A nanobody against a winged helix-turn-helix regulator

How does a binder grip a surface that mixes acidic, basic and oily side chains? That is the problem posed by this largely helical site on a winged helix-turn-helix transcriptional regulator from Sphingomonadaceae. Covering nonpolar groups is generally favorable, but a polar group taken out of water needs a new partner. Our binder is a nanobody, whose loops CDR1, CDR2 and CDR3 must strike that balance.

Target sequence: MCVETNLIGDVPLRQAESDEIFHHLTRRWVLQILMALNSRQMRFTCLRRAIPKVSANVLTARLRELETARLITRTNLPPPTVYQVYELGPLAQDLRPALDHLEHWKLHLSEFNRSTPLDDEQ

Starting nanobody: EVQLVESGGGLVQPGGSLRLSCAASGRTFSNNKMGWFRQAPGKGRELVASINSLGNLTYYPDSVEGRFTISRDNAKRMVYLQMNSLRAEDTAVYYCAADVYGYDPDFVGYWGQGTQVTVSS

The predicted pose of the binder on its target:
């Protein structure tokens, strides 16, 4: 049985900071962004292609929020490529095994859909 | 930059086996999700196996599941594809791929030059 407690005011500072960072994981598109960057660093345009339903404005806002939370970083590539890329930041490194499992699950969903033809008359 | 060199392709009879190897050089190999794609004549590249950076999660499409096994040795910077029970439809150029995301070849970060596998009686 879950014991209900009154959490008023005195959440330790470190716990409050981790709760705030964790809340970023629940925002729309954040999981997809982190899963894409778990595979490799990506430019903005590559992230948009990996998440085709996200608008440019929403993606920009999410990337800024994640960068501020240190869940991702933005870096300049060394020559000959000189454009900026995003990659998983230091606070997200320990998430990699969980992101791997989510991608693995997602890949199996895709194979299930290909092996079970959609009954679509439209 | 990552450089990938495949080896182990060749001609084999139906029902036979081959083992492909991929040697990776360049930046840190241990953070890369790796995979093998194949391209039959007139077709696009399709994923046949992938493996995460730790080596503990593998994926295979139904067409090769149970017959192909991907593995990696991070200390030696090697990726392998063991292909058993080969069929004529497995005939293709096989490419080692680094920085694999999903099954889509358009998101692959680096490609090898490919090695030909021909299954013919």
């Amino acid at each position: 049985m879950c014991v209900e407690t009154n959490l008023i005011g005195d959440v330790p500072l470190r716990q409050a900071e981790s709760d705030e960072i964790f809340h970023h994981l629940t925002r729309r598109w954040v999981l997809q962004i982190l899963m894409a960057l778990n595979s490799r660093q990506m430019r903005f345009t590559c992230l948009r292609r990996a998440i085709p339903k996200v608008s440019a404005n929403v993606l920009t806002a999410r990337l800024r929020e994640l960068e501020t939370a240190r869940l991702i970083t933005r870096t300049n590539l060394p020559p000959p490529t000189v454009y900026q890329v995003y990659e998983l930041g230091p606070l997200a490194q320990d998430l990699r095994p969980a992101l791997d499992h989510l991608e693995h699950w997602k890949l199996h969903l895709s194979e299930f859909n290909r092996s079970t033809p959609l009954d679509d008359e439209q | 930059e990552v450089q990938l060199v495949e080896s182990g392709g060749g001609l084999v009879q139906p029902g036979g086996s081959l083992r492909l190897s991929c040697a990776a050089s360049g930046r840190t190999f241990s953070n890369n999700k790796m995979g093998w794609f194949r391209q039959a004549p007139g077709k696009g590249r399709e994923l046949v196996a992938s493996i995460n950076s730790l080596g503990n999660l593998t994926y295979y499409p139904d067409s090769v599941e149970g017959r192909f096994t991907i593995s990696r040795d991070n200390a030696k910077r090697m990726v392998y594809l063991q292909m058993n029970s080969l069929r004529a439809e497995d005939t293709a150029v096989y490419y080692c791929a680094a920085d694999v995301y999903g099954y889509d070849p358009d998101f692959v970060g680096y490609w090898g030059q490919g090695t030909q596998v021909t299954v013919s009686s």

Every structure and outcome here comes from computer prediction, and nobody has measured binding. Residues are numbered sequentially along each chain, not by an antibody scheme. Each candidate makes replacements in the running best and is compared with it.

If the binder carried Y59F, would its binding to the target get stronger? Prediction: yes, it would get stronger. The binder's Tyr59, in CDR2, lies against the target's Leu107, His108 and Glu111 and hydrogen-bonds to that glutamate. Phenylalanine keeps the packing without the hydroxyl, while the binder's Tyr103 picks up a hydrogen bond to the same glutamate. The ring therefore seems to matter more than its hydroxyl. Y59F enters the running best.

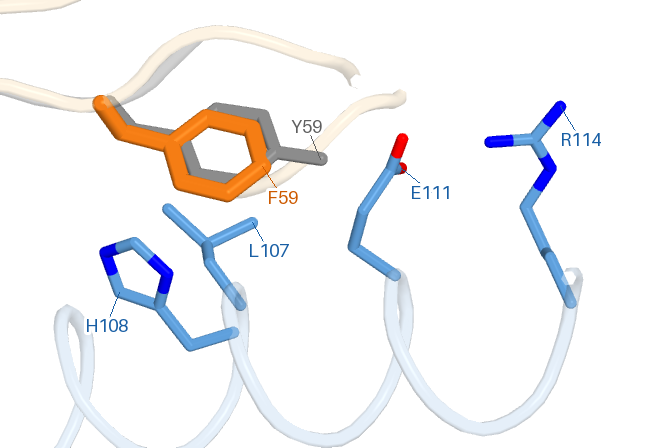
Y59F beside the target's Leu107, His108 and Glu111, with the old side chain gray, the new one orange and target residues blue. In every panel, a dashed line is a polar contact in that particular model; the description keeps to bonds found in a majority of the models.

If we swap in the N52R variant, does the binder hold onto the target any differently? Prediction: yes, it loses hold. In CDR2, the binder's Asn52 touches and hydrogen-bonds to the target's Asp100. Arginine still touches the aspartate but trades that bond for a salt bridge with the target's Glu103. The binder's Lys33 already pairs with that glutamate in the starting design, so a second positive charge may add too little to repay the loss. Asn52 stays.

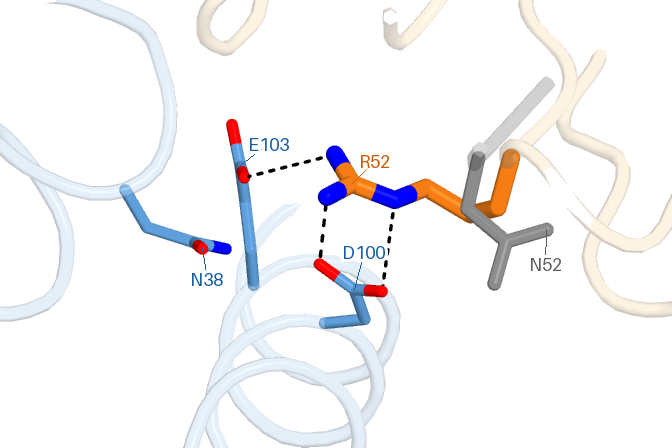
N52R with the target's Asn38, Asp100 and Glu103.

Is binding to the target enhanced by the N56S/L57I/F59L/Y101D variant? Prediction: no, it is greatly diminished, and the binder cannot be placed reliably. In CDR2, the binder's Asn56 only grazes the target, but its Leu57 covers the target's Asp100, His101 and His104, and its Phe59 supplies the ring we just met. In CDR3, its Tyr101 rests on the target's Ala36, Ser39 and Glu103. Losing two rings and bringing an acid near a glutamate could both hurt, though we cannot separate the four replacements. None is kept.

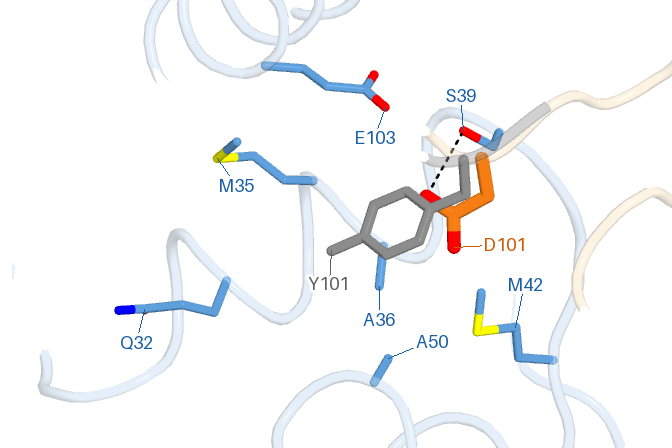
The Y101D replacement with target residues including Ala36, Ser39 and Glu103.

Does the F59L/G102L/Y103R/F107W variant enhance binding to the target? Prediction: no, it sharply reduces binding, leaving no trustworthy arrangement of the complex. Besides removing the binder's ring at 59, it alters three CDR3 contacts. The binder's Gly102 bonds through its backbone to the target's Glu103, its Tyr103 bonds to the target's Glu111, and its Phe107 sits against the target's Cys46, Arg49 and Ala50. Bulkier residues at 102 and 107 might crowd the loop, but no single cause is established. The running best stands.

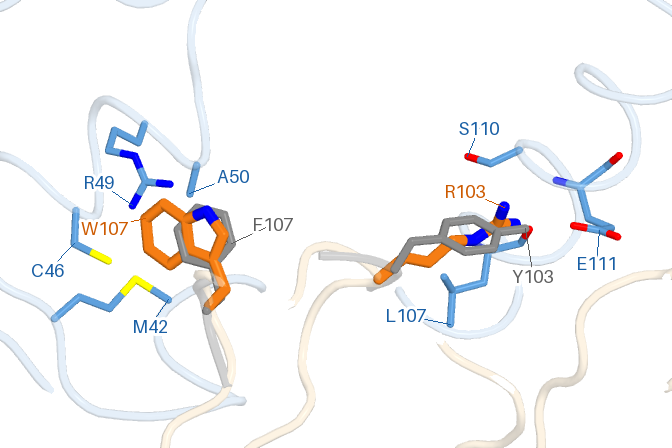
Y103R and F107W laid onto the earlier design's pose, with target residues including Cys46, Arg49, Leu107 and Glu111.

If the binder carried Y103P, would its binding get stronger? Prediction: no, it would weaken instead. The binder's Tyr103 leans on the target's Leu107 and hydrogen-bonds to both the backbone and side chain of the target's Glu111. Proline preserves only the leucine contact. It has no hydrogen-bond donor and restricts the backbone, either of which could explain the loss. Tyrosine remains.

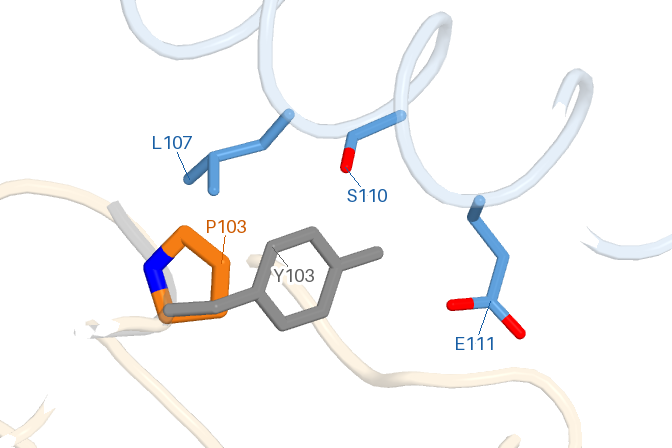
Y103P with the target's Leu107, Ser110 and Glu111.

If we swap in F107L, does the binder hold on any differently? Prediction: yes, it holds on better. Leucine in this CDR3 position retains phenylalanine's backbone hydrogen bond to the target's Arg40 and its packing against the target's Cys46, Arg49 and Ala50. The gains appear nearby: the binder's Tyr101 reaches the target's Ala50, its Asp104 forms a salt bridge with the target's Arg49, and its Asp106 touches that arginine. A smaller nonpolar side chain may let the loop settle closer. F107L is carried forward.

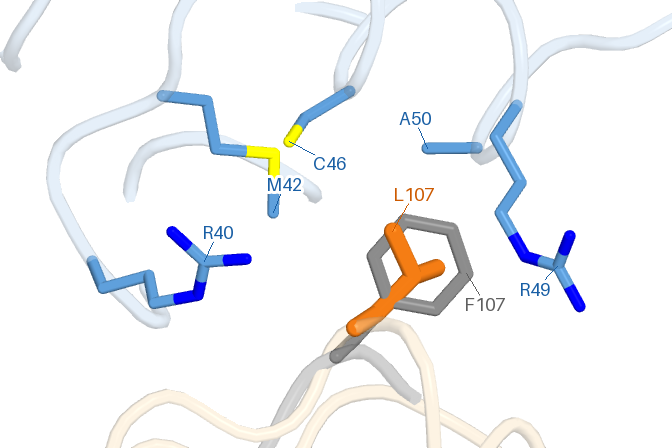
F107L with the target's Arg40, Cys46, Arg49 and Ala50.

Is binding enhanced by the Y101H variant? Prediction: no, it is diminished. The binder's Tyr101 now spans the target's Met35, Ala36, Ser39, Ala50 and Glu103. Histidine keeps the target's Ala36 and Ser39, hydrogen-bonds to the serine and touches Met42, but gives up the rest. The binder's Lys33 also stops packing against the target's Glu103. A smaller, more polar ring apparently covers this partly oily patch less well, so Tyr101 stays.

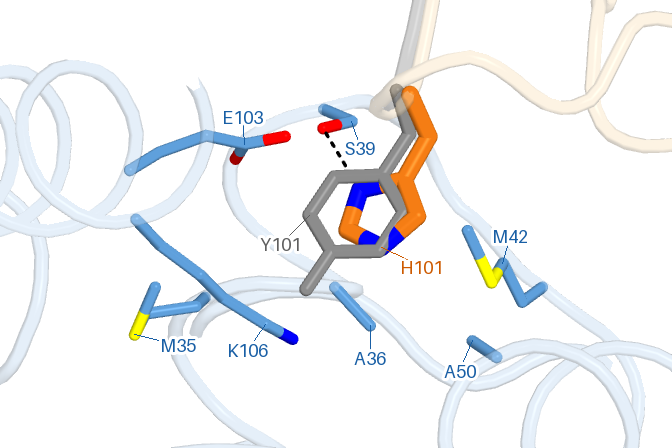
Y101H with target residues including Met35, Ala36, Ser39, Met42 and Ala50.

Does the S50Y variant enhance binding? Prediction: no, binding is essentially unaltered. The binder's Ser50, in CDR2, hardly reaches the target's Leu107, whereas tyrosine rests against it. The binder's Lys33 gains contact with the target's Asn38, but its Gly102 loses the backbone bond to the target's Glu103. These changes may cancel, and the running best is unchanged.

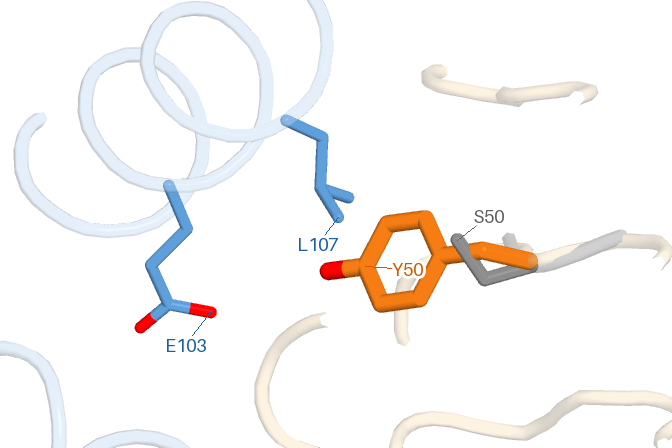
S50Y with the target's Glu103 and Leu107.

If the binder carried N52D/L57I/D104S/L107I, would its binding get stronger? Prediction: no, it would weaken greatly. At binder position 52, the hydrogen bond to the target's Asp100 gives way to two neighboring negative charges. The binder's Ile57 keeps leucine's contacts, but its Ser104 loses the salt bridge to the target's Arg49, and its Ile107 and Asp106 no longer pack against that arginine. Repulsion at one end and lost contact at the other plausibly contribute, in unknown shares. The set is dropped.

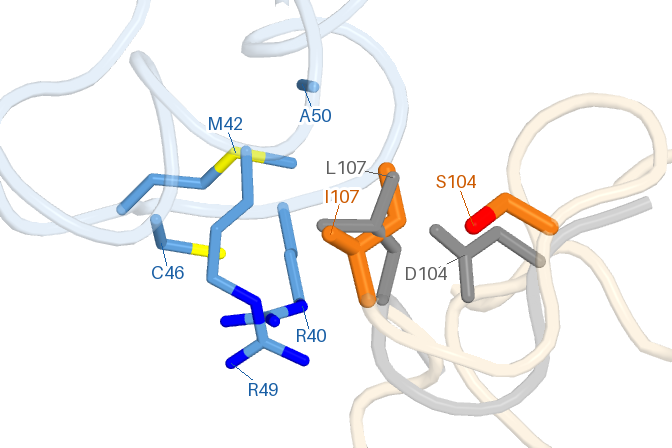
L107I and D104S with the target's Arg40, Cys46, Arg49 and Ala50.

If we swap in S53N/L57S/D99P/G102L, does the binder hold on any differently? Prediction: yes, it loses much of its hold, and it shifts on the target. In CDR2, the binder's Asn53 loses serine's faint contact with the target's Asp100. Its Ser57 bonds to that aspartate but abandons the target's His101 and His104. In CDR3, its Pro99 still touches the target's Arg40, while its Leu102 replaces glycine's backbone bond to the target's Glu103 with packing on Glu103 and Leu107. Uncovering the histidines may be costly, but with the whole binder moving, that is only a guess. Nothing is kept.

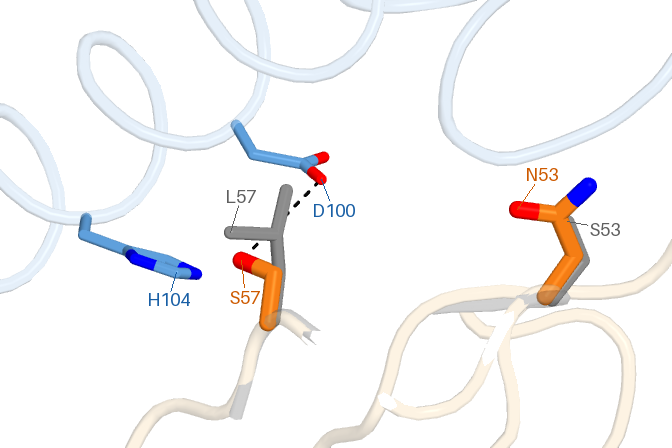
L57S and S53N near the target's Asp100 and His104, with the old binder laid onto the new pose.

Is binding enhanced by the S50Y/T58I/V100L/D106W variant? Prediction: yes, it is enhanced. In CDR2, the binder's Tyr50 packs against the target's Glu103 and Leu107, and its Ile58 preserves threonine's backbone bond to the target's His104. In CDR3, its Leu100 makes a backbone bond to the target's Ser39, which valine only brushed, and its Trp106 lies against the target's Arg49 without aspartate's salt bridge. The binder's Gly102 loses its bond to the target's Glu103, while its Tyr103 gains one to the backbone of the target's Leu107. Added nonpolar bulk may improve the fit, but S50Y alone was neutral and no replacement can claim the gain. All four enter the running best.

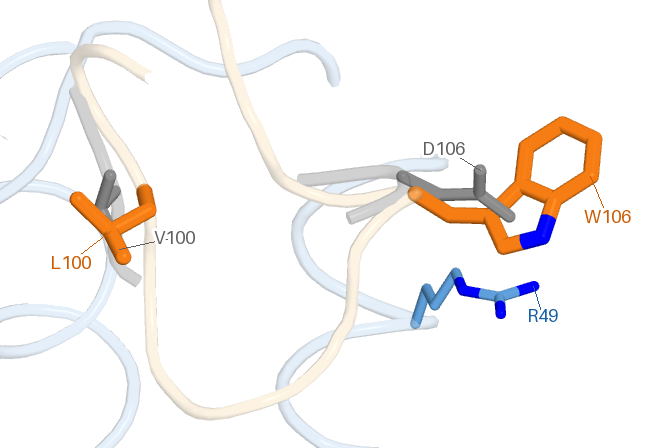
D106W and V100L, with the target's Arg49.

Does the L100K variant enhance binding? Prediction: no, it reduces binding severely, and no dependable placement emerges. The binder's Leu100 bonds to the target's Ser39 through its backbone, which lysine could also do, so that contact does not explain the result. Perhaps a positive charge is unwelcome near the target's Arg40, or the loop needs a nonpolar residue here to keep its shape. Leucine remains.

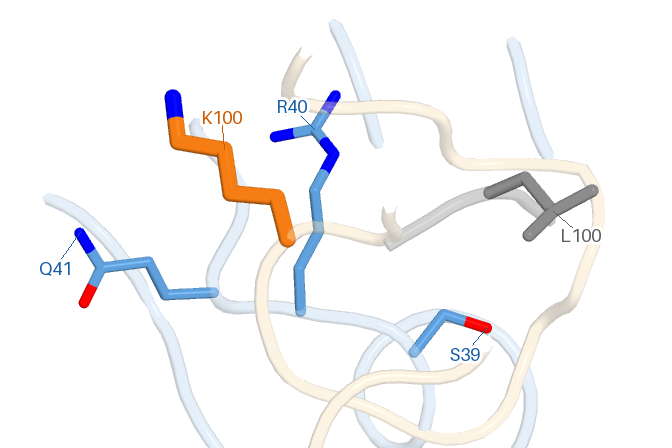
L100K laid onto the earlier design's pose, with the target's Ser39, Arg40 and Gln41.

If the binder carried G109I, would its binding get stronger? Prediction: no, it would weaken markedly. The binder's Gly109, late in CDR3, scarcely meets the target's Arg40, and isoleucine does pack against it. However, the binder's Tyr101 loses the target's Glu103, and its Tyr103 loses both packing and hydrogen bonding with the target's Leu107. A branched side chain may distort a loop that relies on glycine's flexibility. Gly109 stays.

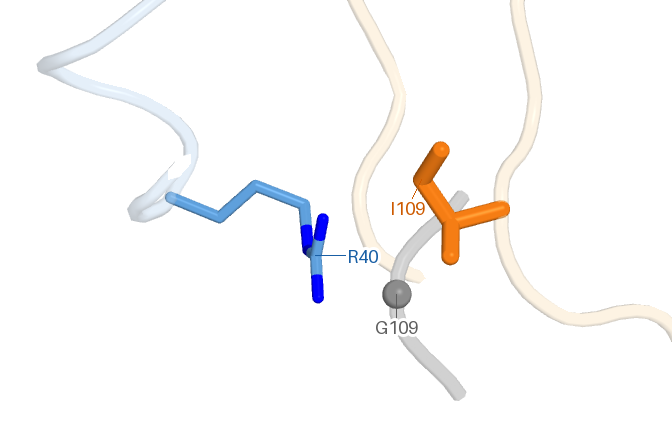
G109I beside the target's Arg40.

If we swap in Y103H, does the binder hold on any differently? Prediction: not really, it holds much as before. The binder's Tyr103 now packs against the target's Leu107 and Ser110, hydrogen-bonding to the serine and to the leucine's backbone. Histidine reproduces all of this. Set beside the proline result, that suggests a hydrogen-bonding ring suits the position. The running best keeps tyrosine.

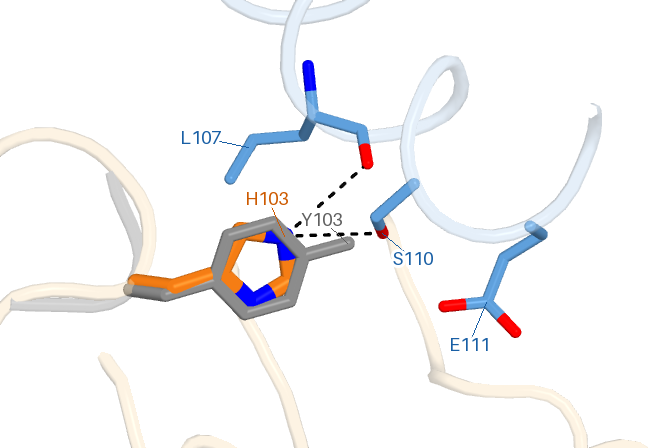
Y103H with the target's Leu107, Ser110 and Glu111.

Is binding enhanced by the F59Y variant? Prediction: no, it is essentially unaltered. Either ring covers the target's Leu107, His108 and Glu111. Restoring the hydroxyl restores its bond to that glutamate, but the binder's framework residue Asp62 loses a backbone bond to the same residue. Phenylalanine's earlier advantage thus seems to depend on its surroundings. Phe59 is retained.

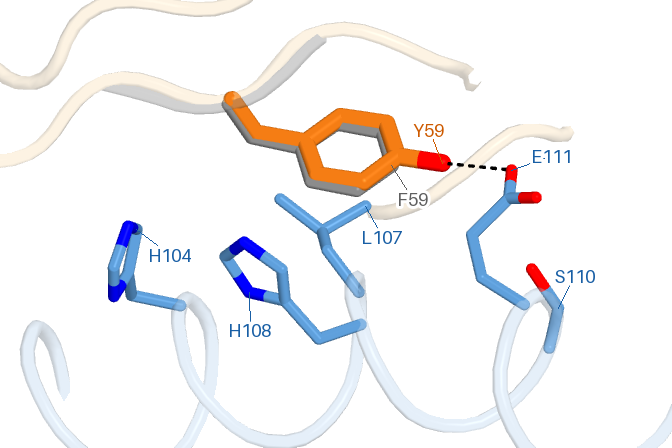
F59Y with target residues including Leu107, His108 and Glu111.

Does the L57Y/F59W/Y101F/L107K variant enhance binding? Prediction: no, it greatly reduces binding, and the binder's position becomes uncertain. The replacements enlarge both CDR2 side chains lying along the target helix from Asp100 to Glu111 and remove the hydroxyl of the binder's Tyr101. They also put a positive charge where the binder's Leu107 meets the target's Arg49. Crowding and repulsion are both plausible, but neither is tested alone. The set is discarded.

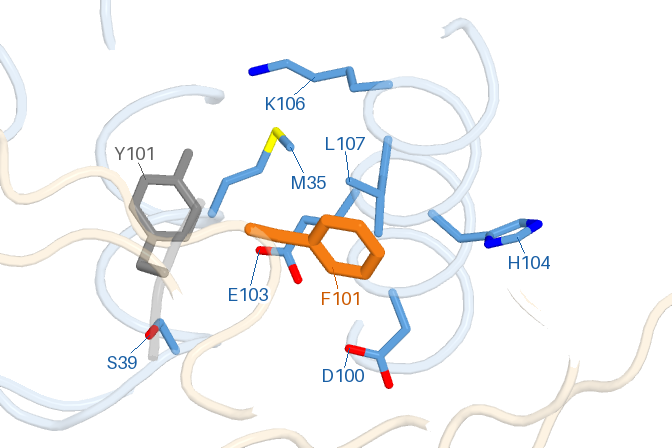
The Y101F replacement with target residues including Met35, Ser39 and Glu103.

If the binder carried W106D, would its binding get stronger? Prediction: no, it would stay about the same. The binder's Trp106 rests against the target's Arg49, and aspartate keeps that contact while adding a salt bridge. Arginine can partner either an aromatic face or a carboxylate, and here the two seem interchangeable. Tryptophan stays, although it was probably not essential to the earlier gain from four replacements.

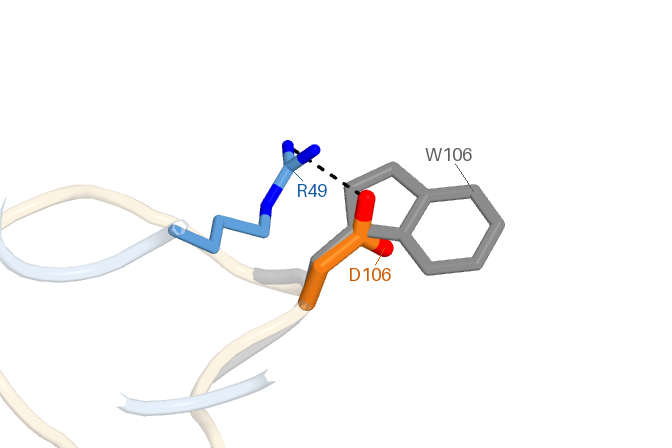
W106D beside the target's Arg49.

The best design overall carries S50Y/T58I/Y59F/V100L/D106W/F107L. Its predicted binding is far better than that of the starting nanobody, and its interface is modelled with confidence.

Final sequence: EVQLVESGGGLVQPGGSLRLSCAASGRTFSNNKMGWFRQAPGKGRELVAYINSLGNLIFYPDSVEGRFTISRDNAKRMVYLQMNSLRAEDTAVYYCAADLYGYDPWLVGYWGQGTQVTVSS

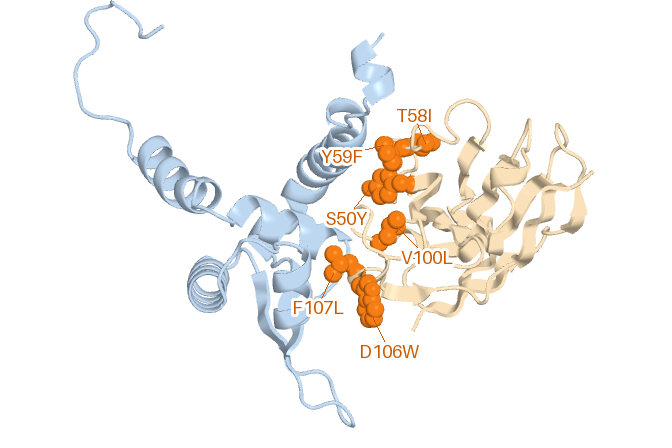
The whole final complex, with the target pale blue, the binder pale orange and side chains that differ from the start as orange spheres.

So what does this target want from a binder? Along its helix from Asp100 to Glu111, the predictions favor a phenylalanine or tyrosine ring at binder position 59 and a hydrogen-bonding ring, tyrosine or histidine, at 103. The better designs also keep the binder's Leu57 over the target's histidines and its Lys33 paired with acidic side chains, though neither was tested alone.

Across the target's Met35 to Ala50, the predictions favor tyrosine over histidine at binder position 101, leucine over phenylalanine at 107, and a nonpolar residue at 100. The target's Arg49 pairs with the binder's Asp104 and accepts either tryptophan or aspartate at binder position 106.

The predictions argue against arginine at binder position 52, lysine at 100, proline at 103 and isoleucine in place of Gly109, and less directly against an acid facing the target's Asp100. Above all, they favor keeping the existing network intact, since a new contact often comes at the cost of others.